User: The target is bacterial 50S ribosomal protein L13: MKLAKLKAMNKDTTIHTIDATDKKLGRLASEISTLLLGKNKPEFQKHIATAIKVQIVNASQLSIDQKKLKEKEYVRYTGYPGGLRKEPLEHLVKRHGYSEALRRAVYGMLPSNKLRAVRMKNLFIEE

The starting binder is: PDFSGYSREELLEMRETYEGNLGFMRRFASDDYLKDASPEEVAMVKQVLAELIAEYDALLAVLAQ

Co-folded model of the target and the binder:
Amino acid sequence: MKLAKLKAMNKDTTIHTIDATDKKLGRLASEISTLLLGKNKPEFQKHIATAIKVQIVNASQLSIDQKKLKEKEYVRYTGYPGGLRKEPLEHLVKRHGYSEALRRAVYGMLPSNKLRAVRMKNLFIEE
Amino acid sequence: PDFSGYSREELLEMRETYEGNLGFMRRFASDDYLKDASPEEVAMVKQVLAELIAEYDALLAVLAQ
Repeated sequence: MKLAKLKAMNKDTTIHTIDATDKKLGRLASEISTLLLGKNKPEFQKHIATAIKVQIVNASQLSIDQKKLKEKEYVRYTGYPGGLRKEPLEHLVKRHGYSEALRRAVYGMLPSNKLRAVRMKNLFIEE
Repeated sequence: PDFSGYSREELLEMRETYEGNLGFMRRFASDDYLKDASPEEVAMVKQVLAELIAEYDALLAVLAQ
């Protein structure tokens, strides 16, 4: 979604837009996590967490080196009992796009608490 | 969310975003990733998933018009 369209959805929302072109997956995920957590204020509050949105454009233009694509493995759940599988990052990208790889990276960087799911809902990614 | 005032092309971009976030949340809400999560995080994941489904269904209803 374009920045202007995202602002029209909620005028009390702070929106951060980042062009993913040539950015490294891990570095971008770290930047997104910092933005979703809010400013550097230690007293960041839950109701303000829902007011912060991060929009990523050109996620398909991420810089991921070939070694990482082939060697980094992710867990894949098939929906069947005992259906846990591992898949390389390149297969994840092929099946679900760069957006899924980025979402998984951000998810792993956010603190494990009830706000994590709320923060992930505020992450908008365009390929 | 209010989907009025968007073009069909804009709504289709929004649909892709919702599908990506839903796919991610469904995969994590339904499997072993949550078995060690606190009850509070599990409840919030389920609430967020329900919210995303409702918003996505509303978007699809607009696109069907």

All structures and binding effects here are computed rather than measured, so they may be mistaken.

Is predicted binding worse or better with p.Val48Phe in the binder?

Expert: Far worse. Val48, on the binder's second helix, nestles against target Ala117, Val118 and Lys121. With phenylalanine, no reliable bound arrangement emerges, perhaps because the ring is too bulky for that space. The starting design remains the incumbent, the best so far.

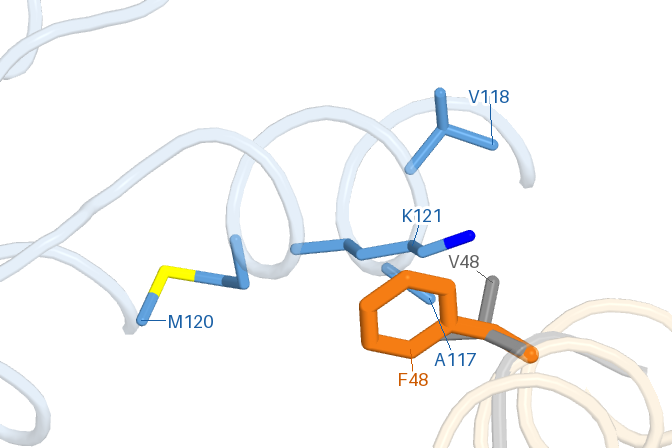
The p.Val48Phe variant is overlaid on the incumbent's pose, with the old side chain gray, the new one orange and target Ala117, Val118, Met120 and Lys121 blue. These views use one predicted model apiece and draw its polar contacts as dashes; the text counts only contacts that most of the models share.

User: Would p.Tyr6Asn be a step backward?

Expert: Yes, predicted binding worsens sharply. Tyr6, in a binder loop, lies against target Lys5 and hydrogen-bonds to its backbone. Asparagine is probably too short to do both, and the variant's placement becomes uncertain.

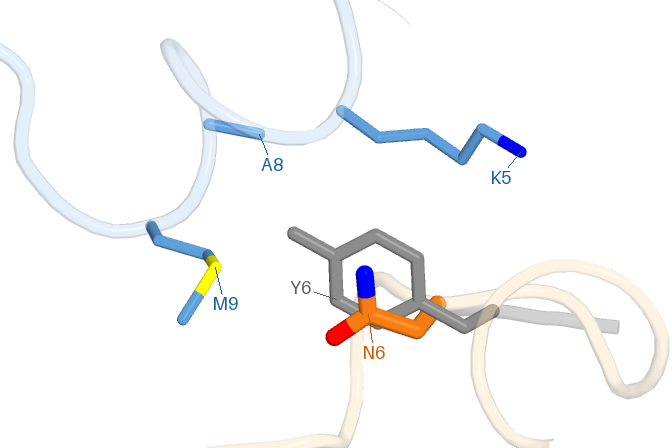
The p.Tyr6Asn variant is overlaid on the incumbent's pose beside target Lys5, Ala8 and Met9.

User: Tag the prediction for p.Phe28Leu: better, worse or tie.

Expert: Better. Phe28, on the binder's first helix, contacts target Arg104 and Tyr107, while leucine keeps only Tyr107. Elsewhere, binder Glu41 gains a hydrogen bond to that tyrosine, and binder Glu40 leaves target Lys114. The smaller hydrophobic side chain may let the surfaces settle together more comfortably. This variant becomes the incumbent.

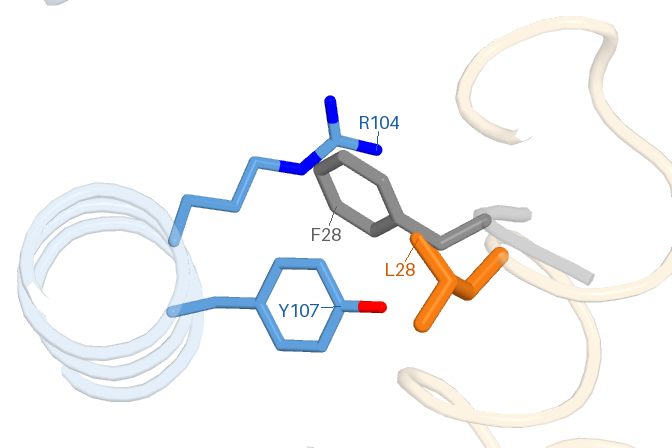
The p.Phe28Leu mutation is shown with target Arg104 and Tyr107.

User: What's the binding verdict on p.Tyr33Arg?

Expert: Favorable: stronger predicted binding. In the incumbent, the binder's loop residue Tyr33 rests on target Tyr107. Arginine gives that up and sits near target Arg104, another positive charge, so the contacts do not explain the gain. The mutation is carried forward.

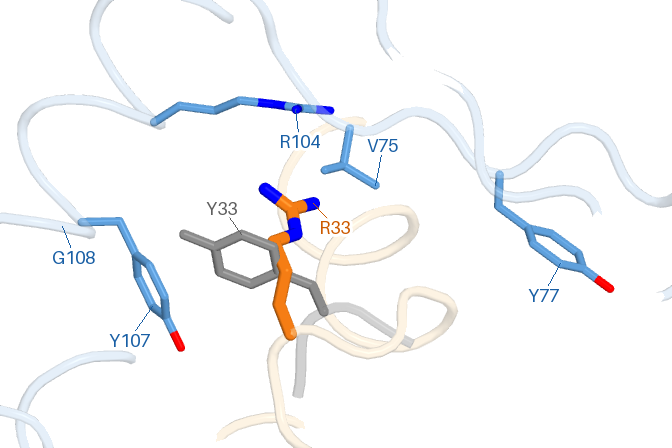
The p.Tyr33Arg mutation is shown with target Val75, Tyr77, Arg104 and Tyr107.

User: We are deciding which designs to keep, so should p.Met44Trp bind worse than the incumbent?

Expert: Yes, it is expected to bind far worse. Met44, on the binder's second helix, fits against target Lys114 and Val118. The tryptophan variant has no convincing docked position, suggesting that a broad, rigid ring cannot go where flexible methionine does.

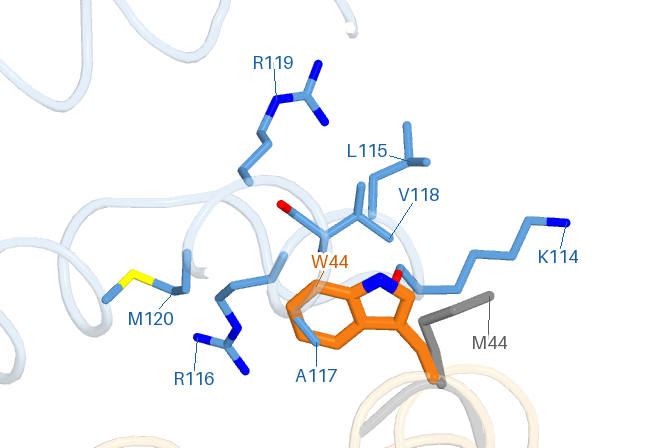
The p.Met44Trp variant is overlaid on the incumbent's pose beside target Lys114 through Met120.

User: True or false: p.Glu13Arg strengthens predicted binding.

Expert: True, modelled binding improves. Glu13, on the binder's first helix, contacts target Lys2 but lies near the negative target Glu126. Arginine only grazes Glu126, so relief of repulsion is a likelier explanation than a strong new attraction. The incumbent now carries Arg13, Leu28 and Arg33.

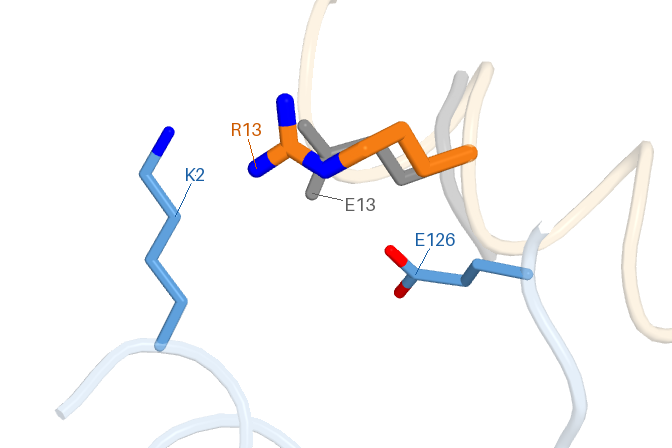
The p.Glu13Arg mutation is shown with target Lys2 and Glu126.

User: Is predicted binding worse or better with p.Asn21Glu?

Expert: Much worse. Asn21, on the binder's first helix, lightly brushes target Arg103, Met120, Lys121 and Leu123. With glutamate, the binder cannot be placed reliably, despite the positive charges nearby. The extra length or a partly buried charge may be responsible.

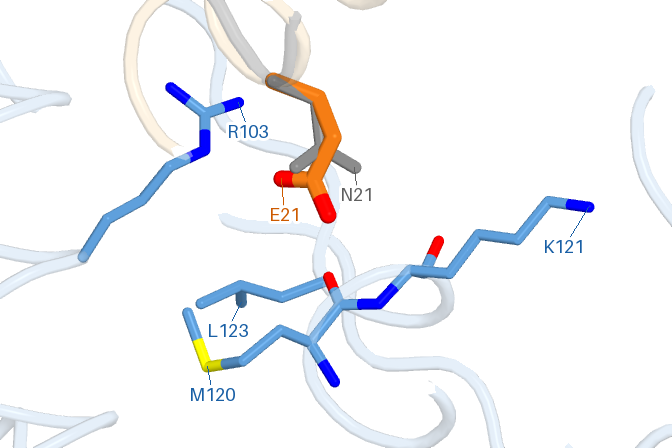
The p.Asn21Glu variant is overlaid on the incumbent's pose beside target Arg103, Met120, Lys121 and Leu123.

User: Would p.Glu55Leu be a step backward?

Expert: Yes, a large one in predicted binding. Glu55, on the binder's second helix, forms a salt bridge with target Lys121. Leucine has no charge to offer, and no dependable complex emerges, which suggests that this pairing helps anchor the helix.

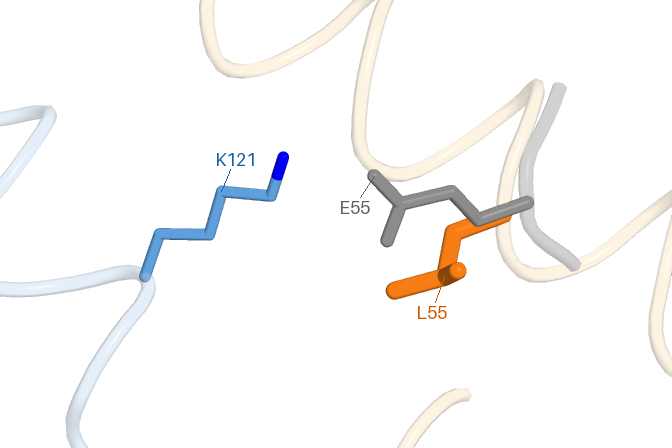
The p.Glu55Leu variant is overlaid on the incumbent's pose beside target Lys121.

User: Tag the prediction for p.Leu34Pro: better, worse or tie.

Expert: Worse. Leu34, in the loop between the binder's helices, skims target Tyr107, and proline skims target Arg116 as well. Binder Tyr6 and Glu10 gain contacts with target Lys7, and binder Arg33 is no longer close to target Arg104, but binder Arg27 loses its hydrogen bond to target His96. Proline's constrained backbone may reshape the loop at a cost that outweighs the gains.

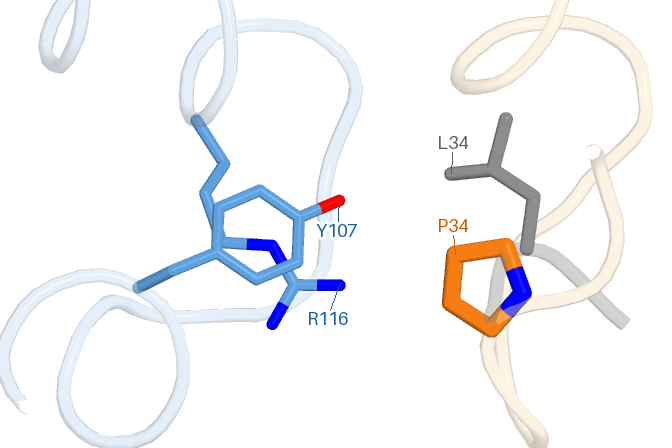
The p.Leu34Pro mutation is shown with target Tyr107 and Arg116.

User: What's the binding verdict on p.Leu28Phe?

Expert: Unfavorable: weaker predicted binding. The restored phenylalanine still meets target Tyr107, but the binder shifts. Its Arg33 gains a hydrogen bond to the backbone of target Val75, while its Met25 leaves target Ala117 and Met120 and its Glu41 loses the hydrogen bond to Tyr107. Both trials at this position suggest that leucine helps through contacts made elsewhere.

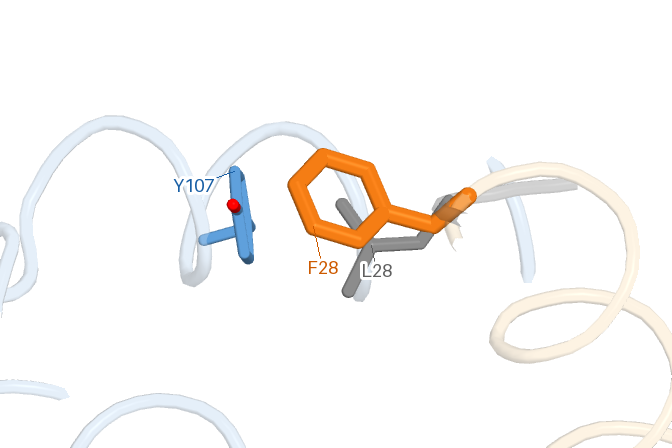
The p.Leu28Phe mutation is shown with target Tyr107.

User: Should we expect p.Arg27Tyr to bind worse than the incumbent?

Expert: Yes, far worse, by prediction. Although near the like-charged target Arg104, Arg27 on the binder's first helix lies along target His96, hydrogen-bonds to it and forms a salt bridge with target Glu100. Tyrosine cannot supply that charge pairing, which may be why the bound position becomes uncertain.

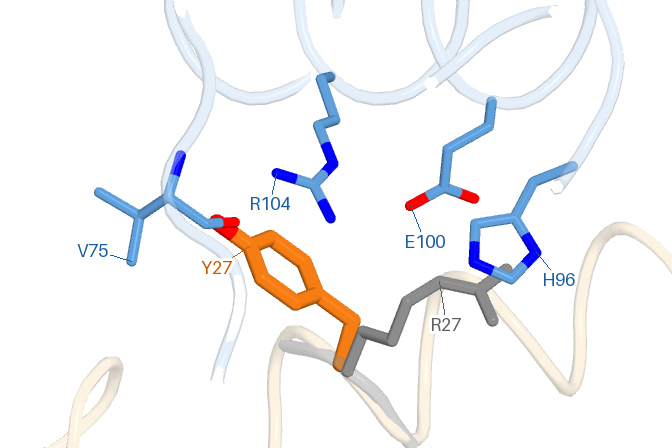
The p.Arg27Tyr variant is overlaid on the incumbent's pose beside target Val75, His96, Glu100 and Arg104.

User: True or false: p.Glu55Asp strengthens predicted binding.

Expert: False; modelled binding is essentially unchanged. Aspartate is shorter than glutamate but preserves the salt bridge to target Lys121, so charge seems to matter more than reach here. The incumbent keeps Glu55.

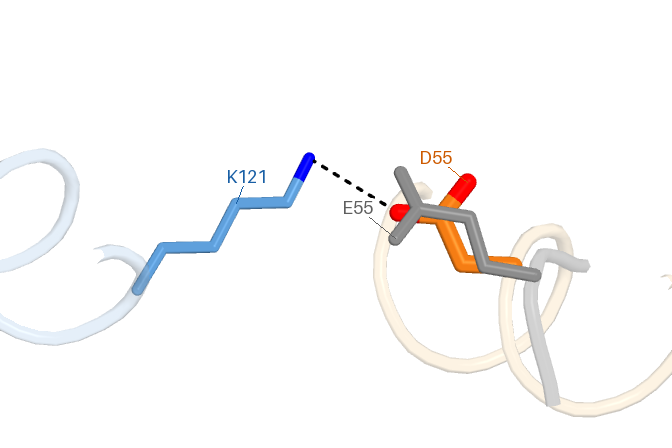
The p.Glu55Asp mutation is shown with target Lys121.

User: Is predicted binding worse or better with p.Phe24Leu?

Expert: Far worse. Phe24, on the binder's first helix, sits among target Glu100, Arg103, Arg104, Tyr107 and Met120. Leucine yields no trustworthy complex, probably because it cannot fill the space the flat ring occupies. The swap that helps at binder position 28 thus hurts just one helical turn away.

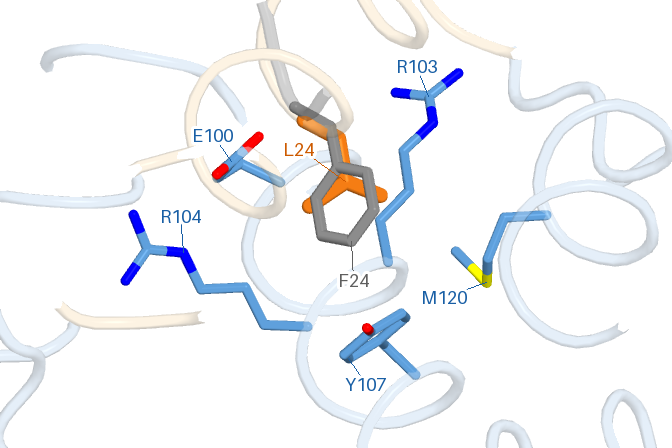
The p.Phe24Leu variant is overlaid on the incumbent's pose beside target Glu100, Arg103, Arg104, Tyr107 and Met120.

User: Would p.Glu16Arg be a step backward?

Expert: No, the prediction is more like standing still. Glu16, on the binder's first helix, only just reaches target Glu126 and Glu127. Arginine makes no lasting contact, although binder Asp31 picks up target Tyr77. The position seems too peripheral for its charge to matter, and the incumbent stays.

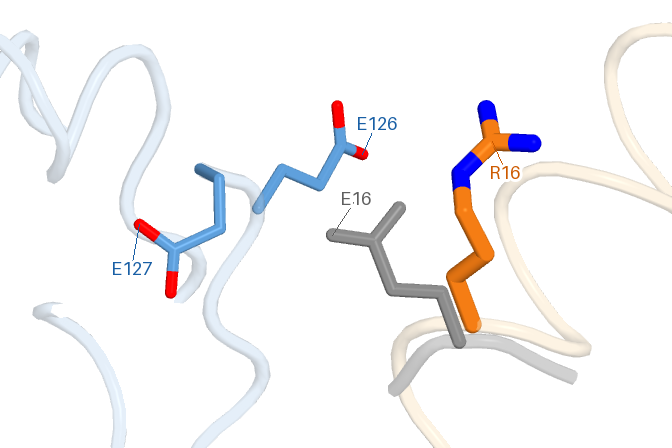
The p.Glu16Arg mutation is shown with target Glu126 and Glu127.

User: Tag the prediction for p.Glu55Trp: better, worse or tie.

Expert: Worse, by a wide margin. The salt bridge to target Lys121 disappears, and tryptophan finds no steady partner. The binder shifts, its Met25 leaving target Ala117 and Met120 and its Glu41 losing the hydrogen bond to target Tyr107. As with leucine here, the missing negative charge is the likely cause.

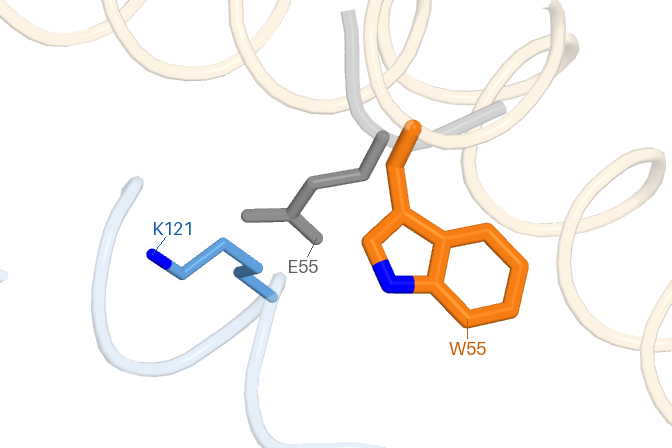
The p.Glu55Trp mutation is shown with target Lys121.

User: What's the binding verdict on p.Asn21Gln?

Expert: Unfavorable: much weaker predicted binding. Binder Asn21 makes only glancing contact with target Arg103, Met120, Lys121 and Leu123, yet glutamine leaves the complex poorly defined. Neutral glutamine and charged glutamate are both one carbon longer than asparagine, so crowding would explain both trials better than charge does.

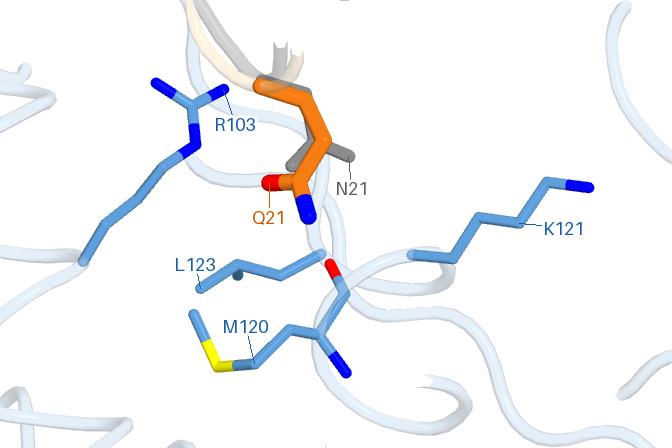
The p.Asn21Gln variant is overlaid on the incumbent's pose beside target Arg103, Met120, Lys121 and Leu123.

User: Which design ranks best overall?

Expert: The one combining p.Glu13Arg, p.Phe28Leu and p.Tyr33Arg. It is predicted to bind far better than the start, with a confidently modelled interface.

Its sequence is: PDFSGYSREELLRMRETYEGNLGFMRRLASDDRLKDASPEEVAMVKQVLAELIAEYDALLAVLAQ

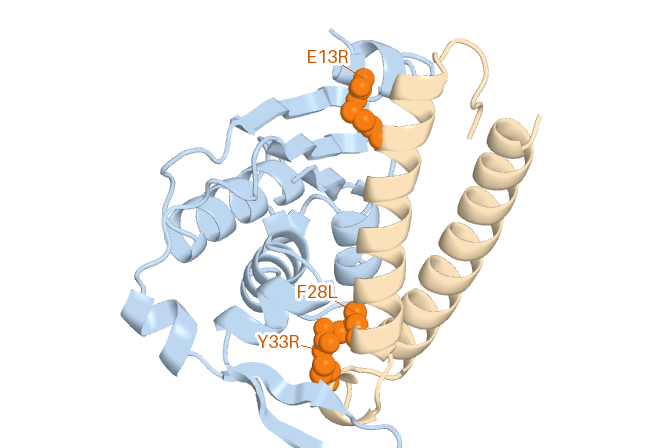
The whole final complex is shown with the target pale blue, the binder pale orange and the side chains that differ from the start as orange spheres.

User: What does this target want from a binder?

Expert: On the binder's first helix, the predictions favor an aromatic Phe24 against the target patch around Arg103, Tyr107 and Met120, a positive Arg27 by target His96 and Glu100, and a short Asn21. They prefer leucine to phenylalanine at 28 and arginine to glutamate at 13.

On the second helix, they favor flexible Met44 and compact Val48 against the target surface around Val118, plus either acidic residue at 55 to pair with target Lys121. In the binder's loops, they favor Tyr6 and, for unclear reasons, Arg33.

The binder changes they discourage are large rings at 44 or 48, a longer side chain at 21, smaller ones at 6 or 24, proline at 34, and loss of charge at 27 or 55.